# A nanobody on the helices of ribosomal protein bS20

Our starting design was a 118-residue nanobody, seated against the helices of small ribosomal subunit protein bS20 from Cytomitobacter. Every structure and binding effect here was computed, and none was measured in a laboratory.

The target: MANHTATKKRIRRDLKVRKSNKHDMSKLRTVVKSLKKSIENKENNADLFRKTQAYISKCGQKRIIHPANADRKISKLSKMFHSTV

The starting nanobody: QVQLVQSGGGLVQAGGSLRLSCAASVRDGIVLLMGWYRQAPGKQRELVADIGFFGRANYADSGKGRFTISRDNAKNTVYLQMNRLKPEDTAVYYCHAFVVAGRAIDAWGQGTQVTVSS

Predicted complex (target, then binder):
């Protein structure tokens, strides 16, 4: 009886988290793709670079992606960005 | 505003060791990535090693197995231990940090000379 309300709250929280994670994963894929294309085109878009790196870090902190995976993505994109400049 | 203070370079004979240090003066921010690039005369700046906020290290092939990178998040300081140095390691070494402190900042140290004599 007491667990009924707590169980419903947990279910609602789980559904909200799942929807938010799907949105964040989609956005993450989009911004990373845009940055890679910008680097390949030698556009030197520092603003896009900074925003993308900050977003990847945010996704790691929120566990949208594994923290070690966030570090790997940030390192790889930083190397790509600074190698073409 | 972020300042990177480098120390630990110098002259060493081949086979020797050096430890580079770099402290980021960051008041209210997160240092997402810290690392080291190097540039020899007439060559492009190249990555040596970096390490992320969560502690994952990445190494260039040139120093893999000889160099170790580490960081102290409480001090916003990165260290590069360089062992079994070779003359081809001679270069100016630049500390790099990517920081989020309100806005994102891509900061570089002034460089420190590492010279390895035969």
């Amino acid at each position: 009886m007491a667990n009924h309300t707590a169980t419903k709250k947990r279910i609602r929280r789980d559904l909200k988290v799942r929807k938010s994670n799907k949105h964040d994963m989609s956005k993450l894929r989009t911004v990373v793709k845009s940055l890679k294309k910008s680097i390949e085109n030698k556009e030197n878009n520092a603003d896009l670079f900074r925003k993308t790196q900050a977003y990847i870090s945010k996704c790691g902190q929120k566990r949208i992606i594994h923290p070690a995976n966030a570090d790997r993505k940030i390192s790889k994109l930083s190397k790509m960005f600074h190698s073409t400049v | 505003q972020v300042q990177l203070v480098q120390s630990g370079g110098g002259l060493v004979q081949a086979g020797g060791s050096l430890r580079l240090s770099c402290a980021a003066s960051v008041r209210d921010g997160i240092v997402l990535l810290m690392g080291w690039y190097r540039q020899a005369p007439g060559k492009q700046r190249e990555l040596v090693a970096d390490i992320g906020f969560f502690g994952r290290a990445n190494y260039a092939d040139s120093g893999k197995g000889r160099f170790t990178i580490s960081r102290d998040n409480a001090k916003n300081t990165v260290y590069l231990q360089m062992n079994r140095l070779k003359p081809e390691d001679t270069a100016v070494y630049y500390c790099h940090a990517f920081v989020v402190a309100g806005r994102a900042i891509d900061a570089w140290g002034q460089g420190t000379q590492v010279t390895v004599s035969s």

Numbering runs sequentially along each chain, not by an antibody scheme. The binder's CDR1 rested on target Ser57, Ile74 and Ser75, while CDR2 made backbone hydrogen bonds to target Asp71. CDR3 covered target Phe49, Arg50 and Gln53, and the framework leaned on target Lys79 and His82.

## The loops across the helices

We began with L32T+F54D. Binder Leu32 had touched target Ser57, and binder Phe54 had lain against target Gly60, Gln61, Pro67, Ala70 and Asp71. Predicted affinity came out far behind the start. No reliable pose emerged, perhaps because a carboxylate had replaced a well-packed ring beside an acidic target residue.

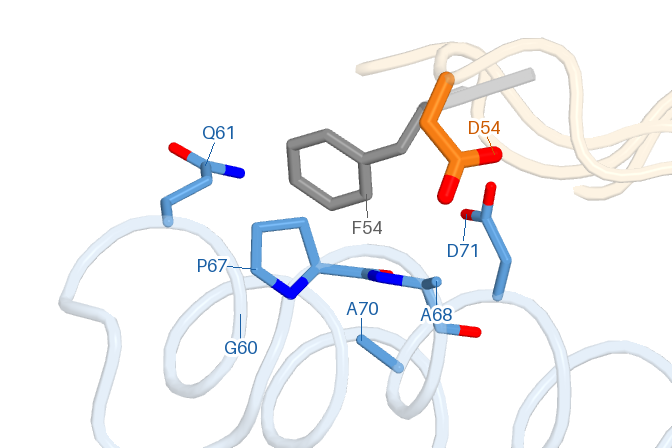
F54D laid onto the earlier pose near target Gln61, Pro67 and Asp71, with the old side chain gray, the new orange and the target's residues blue. Only one of the repeated predictions is pictured each time, with dashes for its possible hydrogen bonds; the text counts only contacts that most of the models share.

The next candidate, F98E+A104T+D106Y, changed the binder's ring on target Phe49, Arg50 and Gln53, its alanine on target Arg50, and its aspartate bonded to target His82. The computed effect on binding was strongly unfavorable. The binder could not be placed with confidence, and no single edit could be blamed.

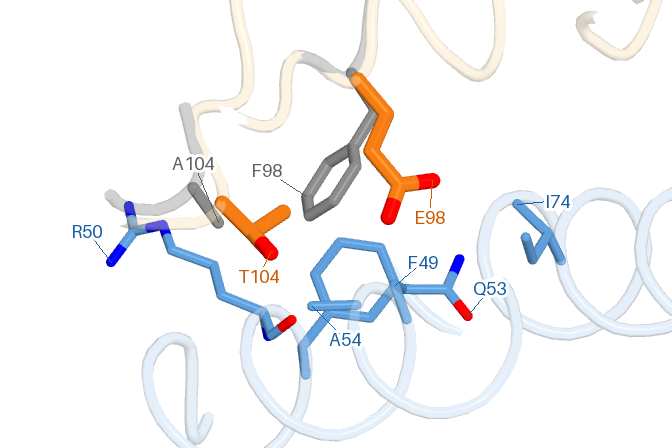
F98E+A104T laid onto the earlier pose near target Phe49, Arg50 and Gln53.

Then came L33I+G52D+R56L. Binder Leu33 had touched target Ile74 and Ser75, binder Gly52 had grazed target Asp71, and binder Arg56 had lain along target Ala68, Asp71 and Arg72. The modelled hold was far looser than the start's, with no settled pose. Another acid near target Asp71 was a plausible cause.

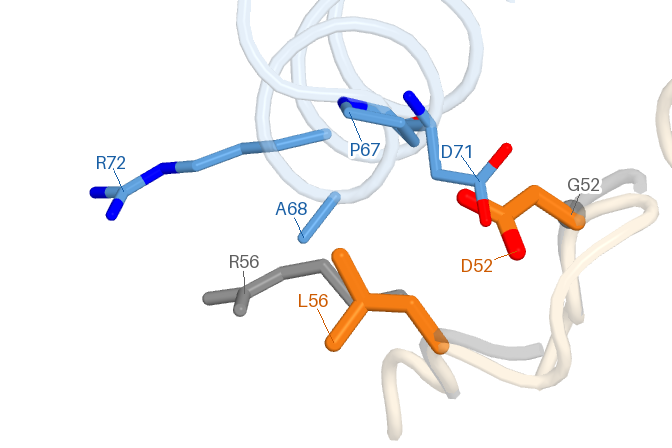
G52D+R56L laid onto the earlier pose near target Asp71 and Arg72.

L33Q+R56G+A57T revisited two of those positions and added binder Ala57, which had no steady contact. The predicted result was essentially no change in binding, so we kept the start. Binder Gln33 still touched target Ile74, and binder Gly56 kept the backbone bond to target Asp71, suggesting that the arginine side chain was dispensable.

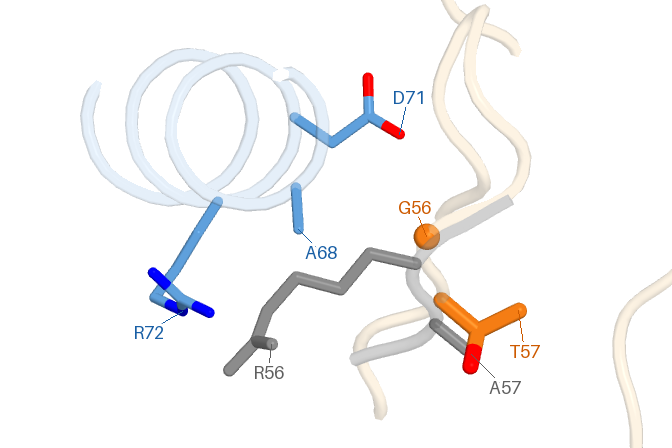
R56G+A57T near target Ala68, Asp71 and Arg72.

F53Y+F54T+F98E replaced both packed rings we have met, plus binder Phe53, whose backbone bonded to target Asp71. Computed affinity fell far behind the start. No dependable pose remained, possibly because two loops lost hydrophobic packing at once.

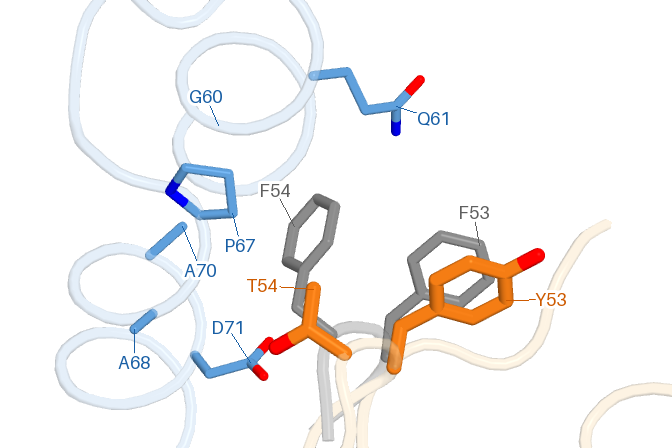
F53Y+F54T laid onto the earlier pose near target Gln61, Pro67 and Asp71.

## Around target Gln53 and His82

F53L+F98L again changed binder Phe53, by target Asp71, and binder Phe98, on target Phe49, Arg50 and Gln53. Its predicted effect was favorable, and it became the best design so far. Binder Leu53 kept the backbone bond, while binder Leu98 touched only target Gln53. These contacts did not explain the gain.

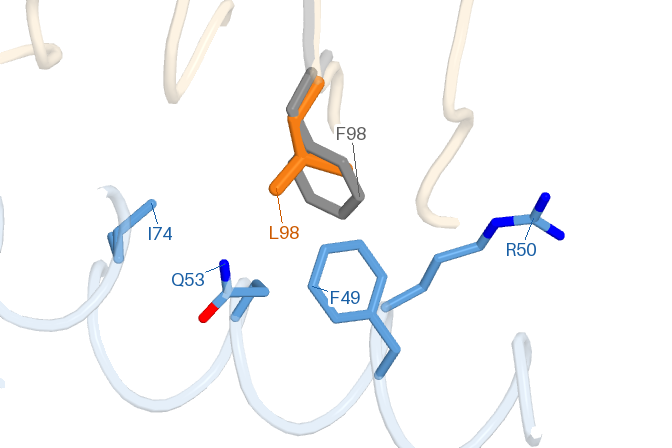
F98L beside target Phe49, Arg50 and Gln53.

On that design, D106N altered the aspartate hydrogen-bonded to target His82. The modelled hold was far looser, and the pose became uncertain. Asparagine has a similar shape and can still hydrogen-bond, so the negative charge probably mattered against this basic target.

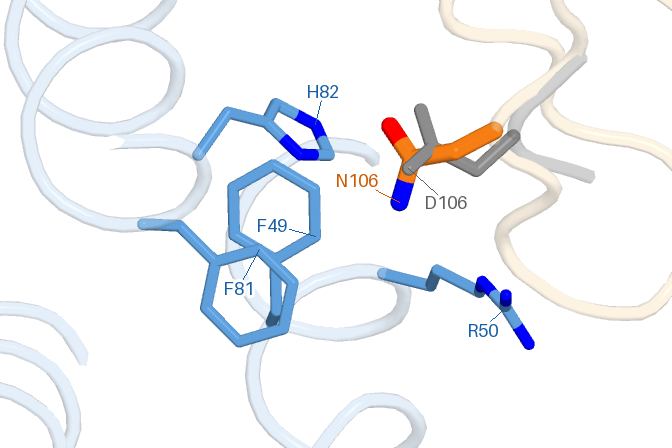
D106N laid onto the earlier pose near target Arg50 and His82.

L98F+R103G+D106S restored the ring by target Gln53, removed a binder arginine with no steady contact, and replaced the same aspartate. The computed result was a large loss of binding. There was no trustworthy pose, but the missing acid could have been reason enough.

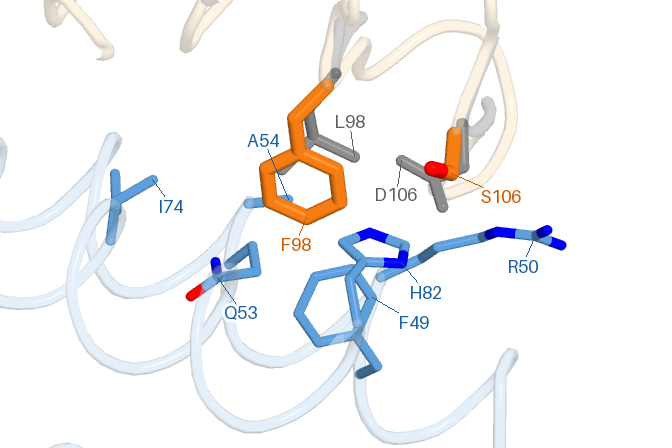
L98F+D106S laid onto the earlier pose near target Arg50, Gln53 and His82.

## From target Ser57 to Ser75

L32V shortened the binder side chain resting on target Ser57. Predicted affinity came out ahead, making this the best design so far. The valine kept that contact, so the reason was unclear, though a compact side chain may have fitted more easily.

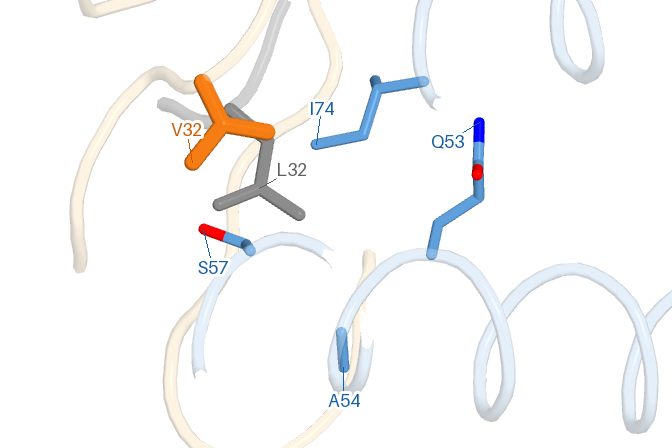
L32V beside target Ser57 and Ile74.

L53I+F54L changed neighbors that both touched target Gln61 and bonded to target Asp71, with the ring also covering target Gly60 and Pro67. The modelled effect was strongly unfavorable, and no convincing pose was found. Leucine may have been a poor substitute for the flat ring, although the branched isoleucine could also have strained the loop.

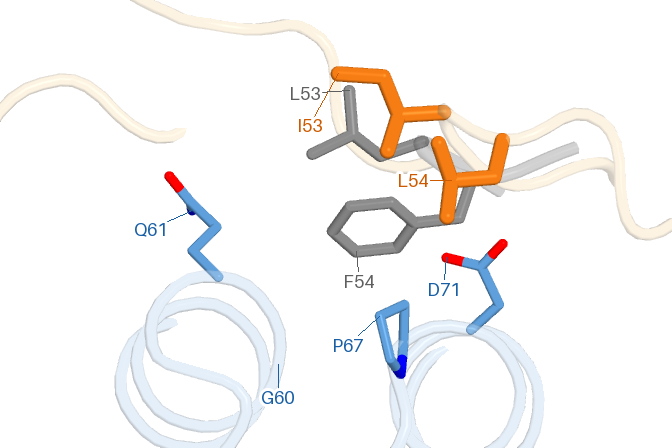
L53I+F54L laid onto the earlier pose near target Gly60, Gln61, Pro67 and Asp71.

N58D put a charge where binder Asn58 only brushed target Ser75. The predicted hold was neither firmer nor looser, and the edit was not kept. The aspartate made the same glancing contact, probably too peripheral to matter.

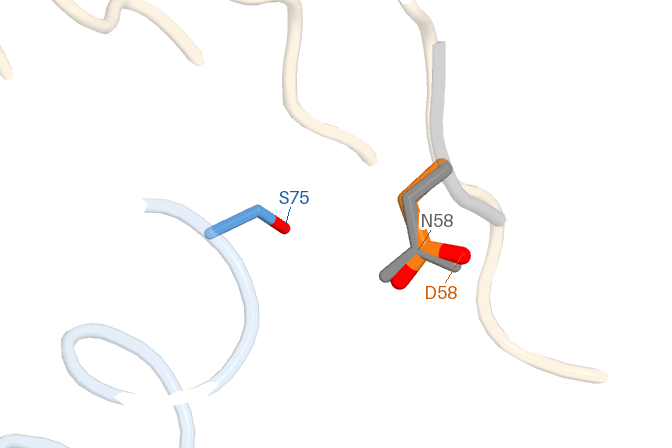
N58D beside target Ser75.

L33F enlarged the binder residue seated on target Ile74 and Ser75. The computed result was a large loss of binding. The ring additionally reached target Ser78, but binder Asp106 lost its packing against target His82, so the bulk may have shifted the fit.

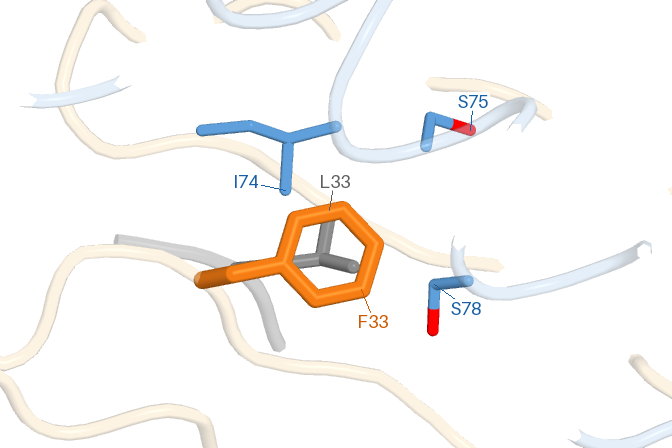
L33F beside target Ile74, Ser75 and Ser78.

## Around target Arg50, Ala54 and Ser57

V100R+A104G changed binder residues touching target Ala54 and Arg50, respectively. Predicted affinity came out about even with the best design so far, which we retained. The arginine hydrogen-bonded to target Ser57 and Gln61, and the glycine backbone to target Arg50. The cost of desolvating and ordering these groups may have offset the new bonds.

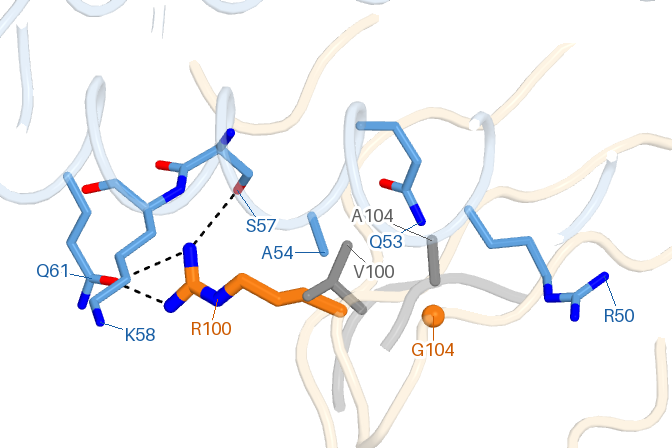
V100R+A104G beside target Arg50, Ser57, Lys58 and Gln61.

V32Y+L33M+H96L changed the CDR1 pair on target Ser57, Ile74 and Ser75, plus binder His96, which by now only skimmed target Ser78 and His82. The computed effect was strongly unfavorable. Binder Met33 lost target Ser75, binder Leu96 met target His82, and binder Asp106 left that histidine for a salt bridge with target Arg50. Tyrosine may have been too large for its site, but it was never tested alone.

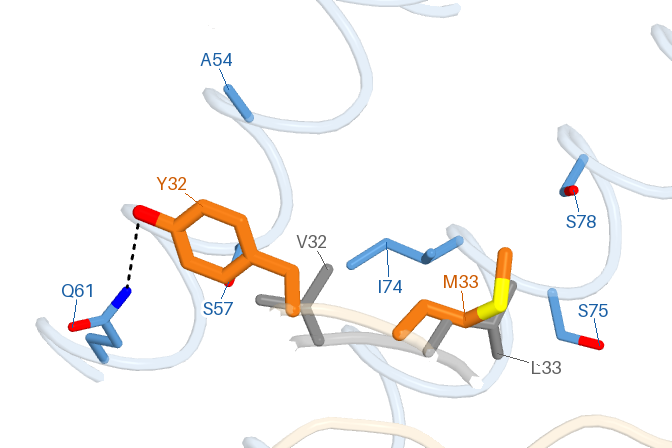
V32Y+L33M beside target Ser57, Ile74 and Ser75.

A104W placed a large ring where the binder's alanine touched target Arg50. The modelled hold was far looser. Tryptophan spread over target Arg50, Gln53, Ala54 and Ser57, while binder Val100, Leu53 and Asp106 each lost packing. It seemed to win its contacts by displacing others.

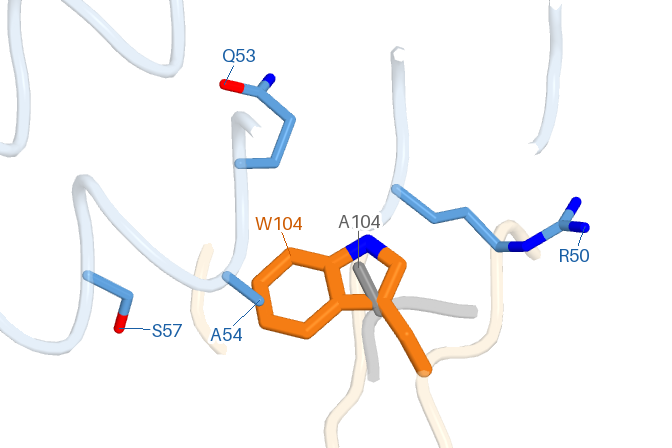
A104W beside target Arg50, Gln53, Ala54 and Ser57.

H96F+A104P+I105M changed that same alanine, the binder histidine near target Ser78 and His82, and binder Ile105, which had no steady contact. The predicted result was improved binding, and all three edits were kept. Binder Pro104 nestled against target Arg50, Lys51 and Ala54, while binder Phe96 and Met105 hardly reached the target. Binder Asp106 again traded target His82 for target Arg50, so that salt bridge alone was no guarantee of a gain. Proline may have steadied the loop, though no candidate isolated it.

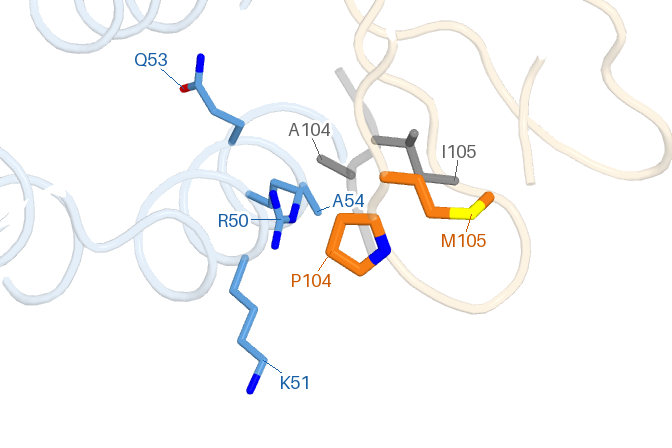
A104P+I105M beside target Arg50, Lys51 and Ala54.

## The whole interface

That candidate was the best overall. It carried L32V+F53L+H96F+F98L+A104P+I105M, had a confidently modelled interface, and was predicted to bind far better than the start.

The final nanobody: QVQLVQSGGGLVQAGGSLRLSCAASVRDGIVVLMGWYRQAPGKQRELVADIGLFGRANYADSGKGRFTISRDNAKNTVYLQMNRLKPEDTAVYYCFALVVAGRPMDAWGQGTQVTVSS

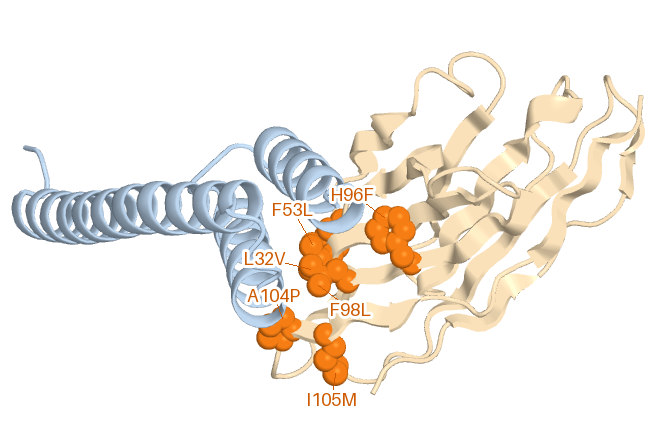
The final complex, with the target pale blue, the binder pale orange and side chains that differ from the start as orange spheres.

So what did this target want from a binder? The predictions favored a CDR2 backbone bonded to target Asp71, with binder Phe54 covering target Gly60, Gln61 and Pro67, although that ring was never replaced alone. They favored modest aliphatic side chains in CDR1, with binder Val32 on target Ser57 and binder Leu33 on target Ile74 and Ser75. In CDR3 they favored an acid at binder position 106, near target Arg50, and, within combined edits, binder Leu98 and Pro104. The binder's framework Tyr37 and Trp108 remained against target His82.

The predictions argued against large rings at binder positions 33 and 104, against neutralizing binder Asp106 and, less certainly, against new acids beside target Asp71. On these helices, they favored a compact fit over simply adding contacts.